Mutations in a Minibinder for a Nucleotidyltransferase Family Protein

The target was a nucleotidyltransferase family protein from Saccharicrinis aurantiacus, possibly one domain of it, and the binder was an 88-residue minibinder.

Target sequence: MIKPTQNIALVILAAGKGQRMGEAKQLMRYKNKALINHQVDKALELGAKDVYLVVGAHKERIENALTEPSVHMIYNENWEKGIGASIAKAVQVISELGTYDAVLISLADQPLIPLEHYRKLLMQFQSSAKSIIATKAEESIGVPAVFGKRYFSALMDLQDNKGAKSIINSNKDTVTLVCLGKGYLDIDTPEDYRNLLQNQ

Starting binder sequence: MNPDELLDPEELEYMKDQVNLGEFLLLYYSDKIEEGEEGALERGKREINENYDEILAEPDFTGKERAYIRVVRENALEELEEVAREAQ

Co-folded model of the target and the binder:
């Protein structure tokens, strides 16, 4: 029997802390393209009908830099409070639409995560009874991750700098891990960016 | 000064890629200054200057391209100092 295709919202978090670095790093270039456009292009290559981009202080600059006009912008007015507030805002919007079975949470500043990793996360969610599919990179567990709609309430309760990891750790029996090798890179420091540019 | 006026559009796209790290350093240290991190202005100026000194040491840039790089560096240092003045 063929399992029905579940409707999964793809969320890209691009609202960072910091007055200048926060969202502005999403506009930094890699392989002749802004980081944010790399992530949007990946979401579209996954076949996503609906891509949601969470922005904050630099909303207009991010919008003007997008090469794909069909992306749905979510403004988090509490962007300065941290990643938990951004996740909560995104899931609030998605939950109110009422059409999604799950959400894929991803970060705009992880350009080296390959497309195939995202495909594995989505395939794993649709092919198993598990409600959370999370990334394991070395000793770290977290995003990118798929959360079934039963976790939308918990995601909406996230606050400040508390990310999705707390939900993953509290629900280990319902989590499947997809391993990511080397190349899992957040762009936070000059050395991180220098290392990224060396992979061009 | 607006260094983008020194180059045509195709040259500009190439040169923007050459100054990527310098622009990142400006953003990074501007945040550190506003957060009150001790010594952030001095470290930021040092790293920006070291980065652009390395770029300008490359022999293959034209005079126009070198002028672009020097103006970008000068603007970055001026901006960082302005951030520090505003954070006082």
């Amino acid at each position: 029997m063929i399992k029905p295709t579940q409707n999964i919202a793809l969320v890209i978090l691009a609202a960072g802390k910091g007055q200048r670095m926060g969202e502005a790093k999403q506009l930094m270039r890699y392989k002749n393209k802004a980081l944010i456009n790399h992530q949007v292009d990946k979401a579209l290559e996954l076949g996503a009908k609906d891509v949601y981009l969470v922005v904050g202080a630099h909303k207009e600059r991010i919008e003007n830099a997008l090469t794909e006009p069909s992306v749905h912008m979510i403004y988090n007015e509490n962007w300065e409070k941290g990643i938990g507030a951004s996740i909560a805002k995104a899931v609030q919007v998605i939950s109110e639409l009422g059409t999604y079975d799950a959400v894929l949470i991803s970060l705009a500043d992880q350009p080296l995560i390959p497309l195939e990793h995202y495909r594995k996360l989505l395939m794993q969610f649709q092919s198993s009874a598990k409600s959370i599919i999370a990334t394991k990179a070395e000793e770290s567990i977290g995003v990118p991750a798929v959360f079934g709609k039963r976790y939308f309430s918990a995601l909406m309760d996230l606050q400040d700098n508390k990310g999705a990891k707390s939900i993953i750790n509290s629900n280990k029996d319902t989590v499947t891990l997809v391993c990511l090798g080397k190349g899992y890179l957040d762009i936070d420091t000059p050395e991180d960016y220098r290392n990224l540019l060396q992979n061009q | 000064m607006n260094p983008d006026e020194l180059l045509d559009p195709e040259e500009l796209e190439y040169m923007k890629d050459q100054v990527n790290l310098g622009e990142f350093l400006l953003l990074y240290y501007s945040d550190k200054i506003e957060e009150g991190e001790e010594g952030a202005l001095e470290r930021g100026k040092r790293e920006i200057n070291e980065n652009y000194d390395e770029i300008l040491a490359e022999p293959d840039f034209t005079g126009k391209e070198r002028a672009y790089i020097r103006v970008v560096r000068e603007n970055a240092l001026e901006e960082l100092e302005e951030v520090a003045r505003e954070a006082q």

The structures and the binding effects described here are all computational inferences; none was observed in an experiment.

The first mutant carried three mutations, L27Q and E34R in helix 1 and V83H in helix 3. Scoring this trio suggested much poorer binding to the target, so the starting design remained the current lead. In that design, L27 rested against R20, M21 and A24 of the target, E34 formed a salt bridge with target R20, and V83 made only slight contact with the same arginine. The mutant's placement on the target could not be modelled with confidence, so its new contacts cannot be described. One likely problem was E34R, which replaced a negative partner of R20 with a second positive charge.

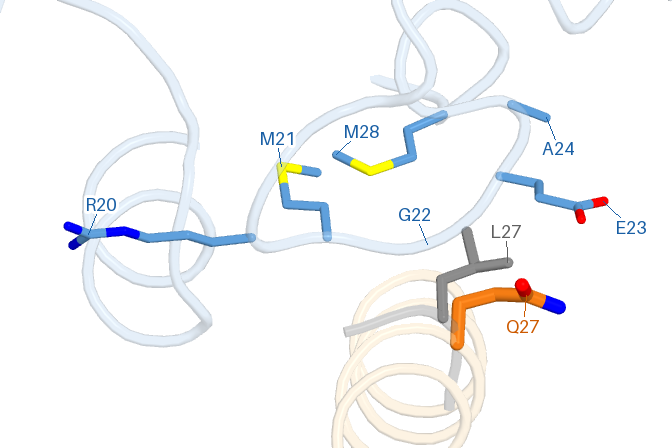
L27Q, with the old side chain in gray, the new one in orange and target residues including R20, M21 and A24 in blue. Throughout, dashed lines are the polar contacts of just the one model drawn; the text counts only contacts that most of the models share.

The next mutant combined N20S, L21M and Y28W, all in helix 1. The predicted affinity conferred by the three together exceeded that of the starting design, and this mutant became the current lead. N20 had only leaned on target Y193; S20 still did, and added hydrogen bonds to Y193 and to the backbone of R29. L21 had touched R194 alone, whereas M21 of the binder reached P190, Y193, R194 and L197. W28 kept the tyrosine's three neighbors, M21, T189 and P190 of the target. Nearby, K16 now touched R29, and D17 hydrogen-bonded to the backbone of N32. The wider apolar contact from the new methionine may have helped, but the three mutations were not separated.

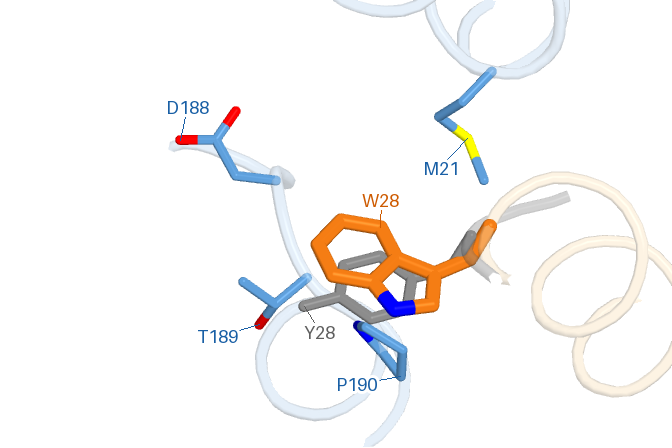
Y28W, shown with target residues M21, D188, T189 and P190.

Another helix 1 mutant brought together M21E, F24W and S30M. The short version for this set: likely worse binding, and the current lead stayed in place. E21 gained a salt bridge with target R194 but gave up the methionine's contacts with P190, Y193 and L197. W24 kept most of the phenylalanine's surroundings, lost T189, and added K25, D188 and a hydrogen bond to the D188 backbone. M30 sat more firmly against R20 than S30 had. Elsewhere, S20 lost its hydrogen bond to the R29 backbone, and E79 lost its salt bridge with R20. A charged side chain at position 21 was probably a poor substitute for an apolar one beside P190 and L197, though the other two mutations may have contributed.

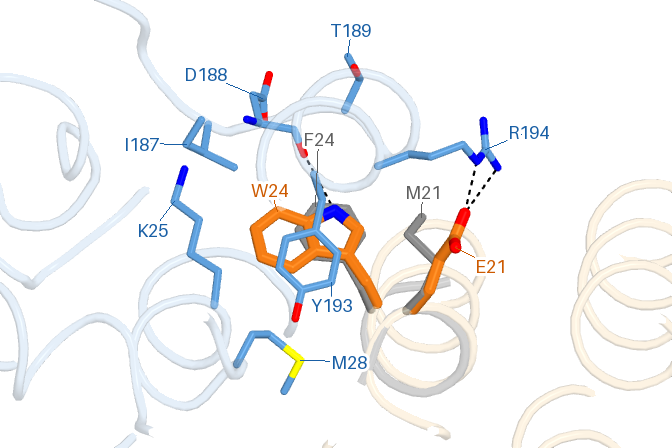
F24W and M21E, shown with target residues including M28, D188, Y193 and R194.

The next mutant had a single mutation, E34D, near the end of the helix 1 contact surface. Scoring E34D suggested better binding to the target, and it became the current lead. Aspartate is one carbon shorter than glutamate but has the same charge, and D34 kept the salt bridge with target R20. Around that arginine, E86 of helix 3 gained a salt bridge while E79 lost one. Since one acidic partner simply replaced another, the contacts do not really explain the gain.

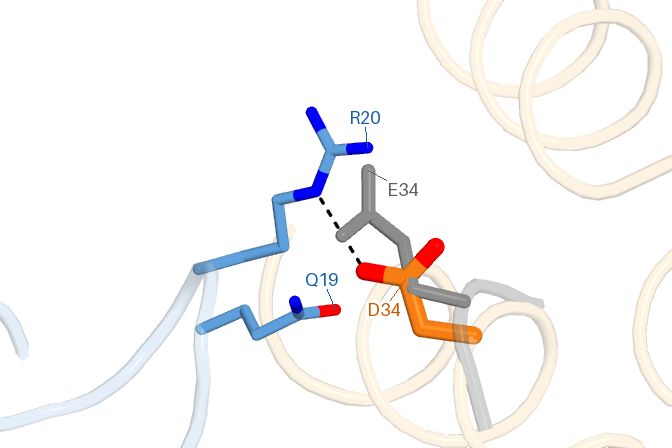
E34D, shown with target residues Q19 and R20.

W28L was also tested alone. The predicted affinity conferred by W28L trailed far behind that of the current lead, which was retained. W28 had lain against D188, T189 and P190 of the target; L28 touched only P190. S20 lost its hydrogen bond to the R29 backbone, D31 lost the one to the Q19 backbone, and E47 of helix 2 lost its salt bridge with R194. S20 gained contact with Y193, and L27 with A24. Leucine is smaller than tryptophan and not aromatic, so it probably could not cover the same surface.

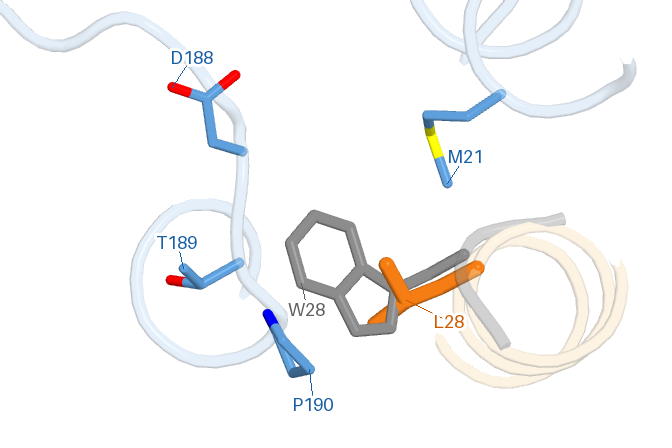
W28L, shown with target residues M21, D188, T189 and P190.

S20P changed a residue on the side of helix 1 facing R29 and Y193. The short version for S20P: likely no change, and the current lead stayed as it was. S20 had hydrogen-bonded to Y193 and to the backbone of R29. P20 had neither bond, but rested against Y193 and L197. D17 also lost its hydrogen bond to the N32 backbone, while E23 of the binder formed a salt bridge with target R61. Apolar contact may roughly have made up for the lost hydrogen bonds.

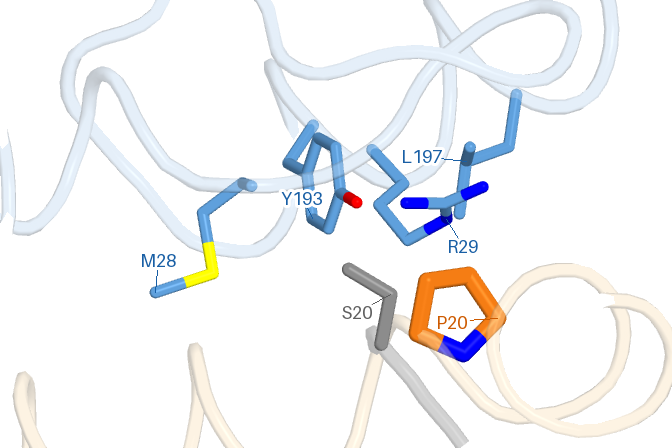
S20P, shown with target residues M28, R29, Y193 and L197.

A further helix 1 mutant joined K16L, E23L and L27I. Scoring the three together suggested poorer binding to the target, and the current lead was kept. The direct contacts hardly moved: L16 still touched R29, L23 still touched M28, and I27 held R20 and M21 of the target while adding A24. D17 exchanged its hydrogen bond to the N32 backbone for one to the N32 side chain, and D31 lost its bond to the Q19 backbone. These small shifts do not clearly account for the result, and no single mutation can be blamed.

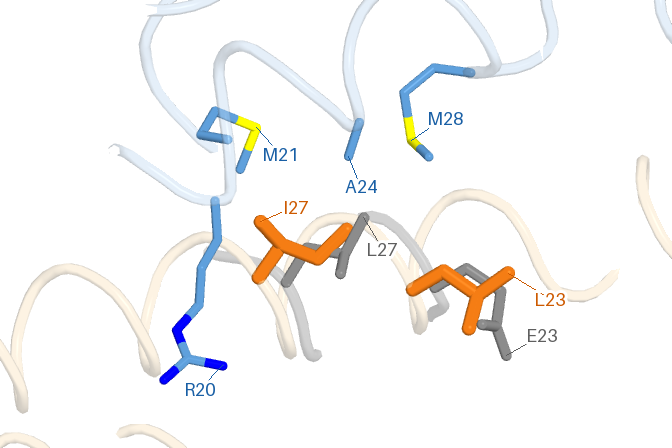
L27I and E23L, shown with target residues R20, M21, A24 and M28.

E23I then changed position 23 by itself. The predicted affinity conferred by E23I trailed that of the current lead, which did not change. E23 of the binder had touched target M28; I23 did too, and also met target E23. L27 gained Q19, and E79 regained its salt bridge with R20 and touched target M21. Against that, F24 and L27 both lost contact with target M21, and D17 lost its hydrogen bond to the N32 backbone. The loss of apolar contact around target M21 may explain part of the drop.

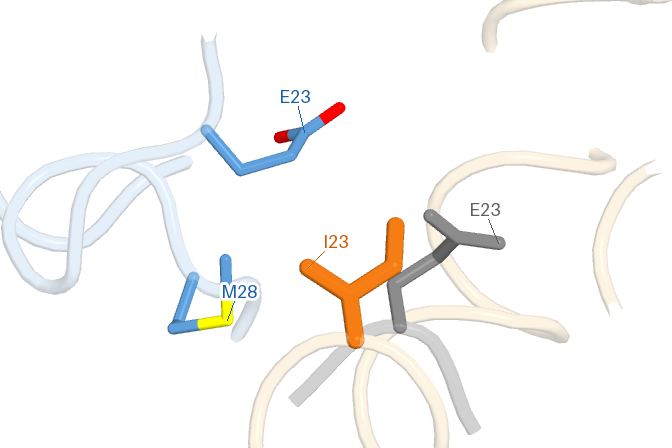
E23I, shown with target residues E23 and M28.

S20D, L25W and L27E came together in the next mutant, again in helix 1. The short version for this trio: likely much worse binding, with the current lead unchanged. Before the change, S20 bonded with Y193 and the R29 backbone, L25 lay on P190, and L27 lay on R20 and M21 of the target. The model gave no reliable placement for the mutant, so its contacts are unknown. L27E probably hurt by putting a charge where an apolar side chain had met target M21, but the three effects cannot be separated.

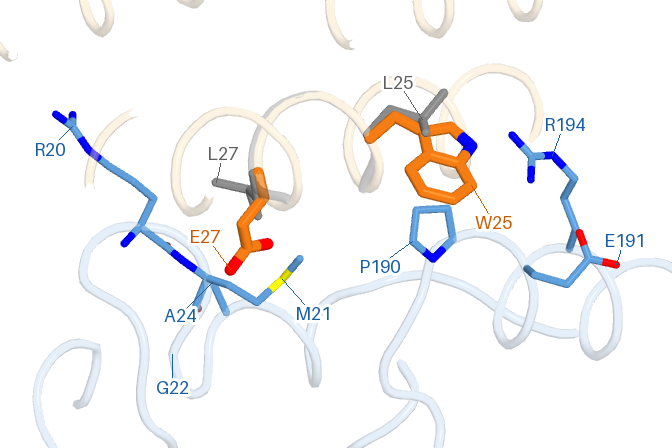
L27E and L25W, with the variant laid onto the earlier design's pose, near target residues including R20, M21, P190 and R194.

The following mutant held E13V, L25R and W28Y. Scoring them together suggested poorer binding to the target, so the current lead remained. E13 had formed a salt bridge with target R29, which V13 only grazed. R25 still touched P190 but brought its positive charge close to R194. Y28 touched M21, T189 and P190 of the target, without the tryptophan's contact with D188. E47 lost its salt bridge with R194, and S20 its hydrogen bond to the R29 backbone. The changes in charge beside two target arginines were probably unfavorable.

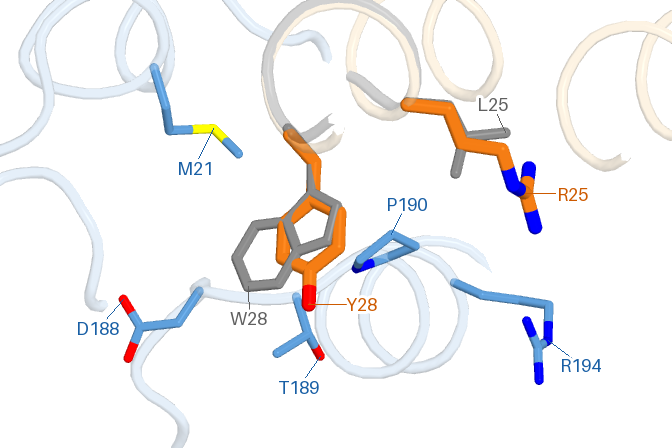
W28Y and L25R, shown with target residues including D188, T189, P190 and R194.

S20E and W28Y in helix 1 were next combined with E47D in helix 2. The predicted affinity conferred by this set trailed far behind that of the current lead, which stayed in place. E20 still touched R29 and Y193 but made neither of the serine's hydrogen bonds. Y28 again met M21, T189 and P190 of the target rather than D188, T189 and P190. D47 had no lasting contact with the target, whereas E47 had paired with R194. The shorter aspartate may not have reached that arginine, though the size of the drop cannot be assigned to any one mutation.

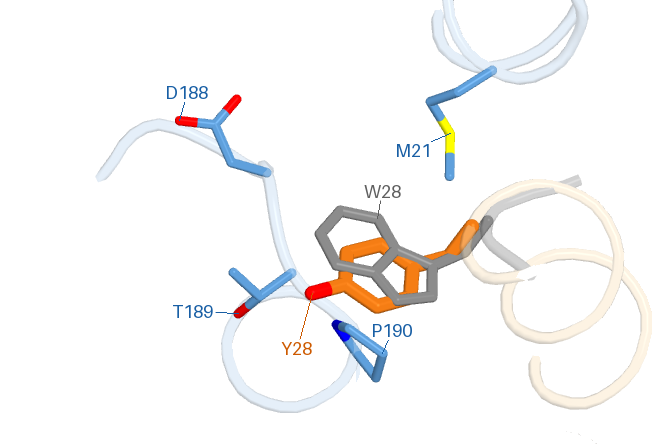
W28Y, shown with target residues M21, D188, T189 and P190.

K16M, D17N and R43K formed the next mutant, the first two in helix 1 and the third in helix 2. The short version for this trio: likely better binding, and it became the current lead. M16 touched R29 less than K16 had. D17 had made a salt bridge with R29 and a hydrogen bond to the N32 backbone; N17 instead hydrogen-bonded to the side chains of both R29 and N32 and lay against both. Position 43 had no steady target contact before or after. The neutral, polar asparagine may have suited this mixed pair of neighbors, but its effect was not isolated.

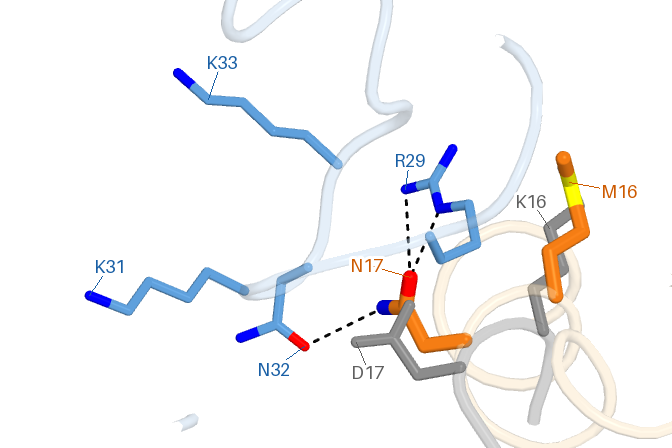
D17N and K16M, shown with target residues R29, K31, N32 and K33.

E23Q and D31E in helix 1 were joined by E47D in helix 2. Scoring the set suggested poorer binding to the target, and the current lead was kept. Q23 still touched M28. E31 kept hydrogen bonds to the backbone of R20 and M21 of the target but lost the one to Q19. D47 again lacked the salt bridge with R194. L27 gained A24 and M28 but lost R20, and N17 no longer lay against R29. The missing salt bridge probably cost something, though the other mutations may have as well.

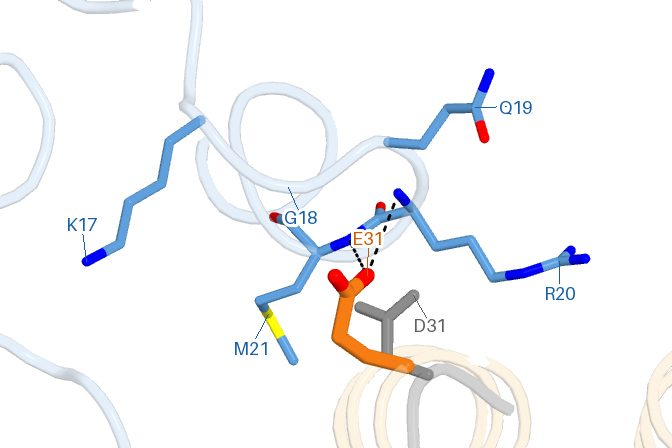
D31E, shown with target residues K17, G18, Q19, R20 and M21.

F24W returned, this time alone. The predicted affinity conferred by F24W trailed that of the current lead, which was unchanged. F24 had lain among M21, K25, M28, T189, P190 and Y193 of the target. W24 kept all but T189, added I187 and D188, and hydrogen-bonded to the D188 backbone. Meanwhile D31 lost its contact with G18 and its hydrogen bond to the Q19 backbone. The larger tryptophan may have disturbed that neighboring region, so more contacts at one position did not mean better predicted binding overall.

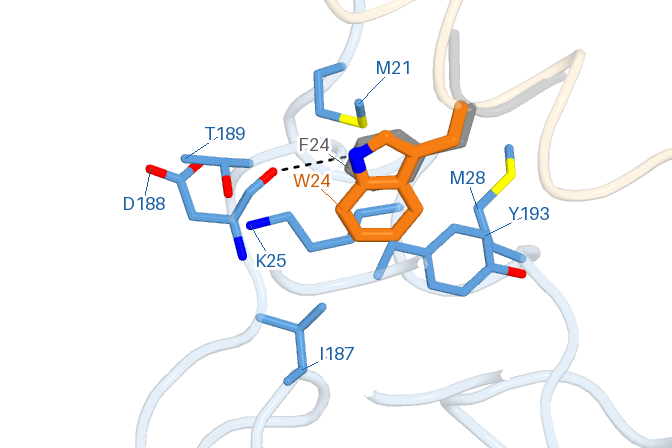
F24W, shown with target residues including M21, M28, D188 and Y193.

N17D and L27I in helix 1 were combined with E86T in helix 3. The short version for these three: likely worse binding, with the current lead retained. D17 regained a salt bridge with R29 and a hydrogen bond to the N32 backbone, but lost the asparagine's bond to the N32 side chain. I27 kept R20 and M21 of the target and added A24. T86 had no steady contact, whereas E86 had paired with R20. Uncharged threonine cannot form that salt bridge, which may be part of the reason.

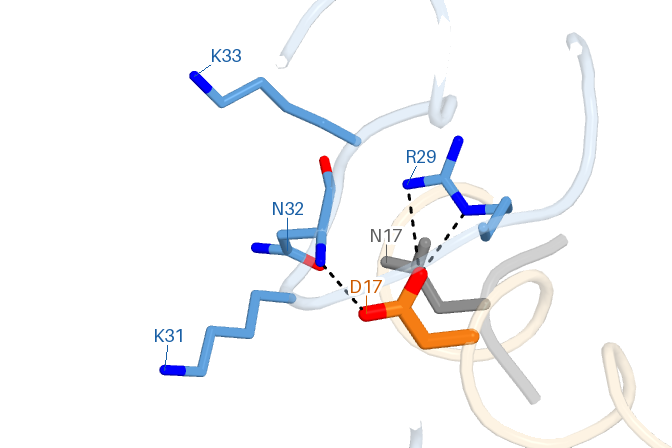
N17D, shown with target residues R29, K31, N32 and K33.

The best design overall was therefore the mutant that introduced K16M, D17N and R43K, on top of the earlier N20S, L21M, Y28W and E34D. It was predicted to bind far better than the starting design.

Final binder sequence: MNPDELLDPEELEYMMNQVSMGEFLLLWYSDKIDEGEEGALEKGKREINENYDEILAEPDFTGKERAYIRVVRENALEELEEVAREAQ

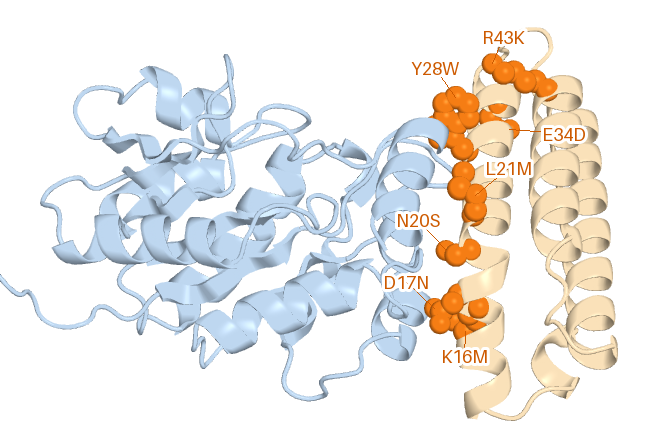
The whole final complex, with the target in pale blue, the binder in pale orange and the side chains that differ from the start as orange spheres.

The predictions favor a binder whose helix 1 offers this target an apolar strip edged with polar and acidic groups. At position 24 they favor phenylalanine, since tryptophan scored worse even alone. At 28 they favor tryptophan: leucine alone was much worse, and tyrosine appeared only in weaker combinations once tryptophan was in place. Methionine at 21 and leucine at 25 and 27 also look suitable, though their replacements were tested only in groups. Polar or charged residues at 27 came with the least reliable models.

Around the apolar strip, the target's arginines favor acidic partners: E13 for R29, D34 and E86 for R20, and E47 for R194. Only E34D was tested alone; the cases for the other three rest on combined mutations. D31, which bonds to the loop backbone at Q19, R20 and M21, also seems worth keeping, with the same caution. Position 17 appears to prefer asparagine to aspartate, position 20 accepted serine or proline about equally, and glutamate at 23 was favored over isoleucine.

The predictions advise against placing positive charge near R20 or R194, trimming the aromatic at 28, or shortening E47. They also warn against judging a mutation by its own new contacts alone, because several losses came with changes elsewhere in the interface.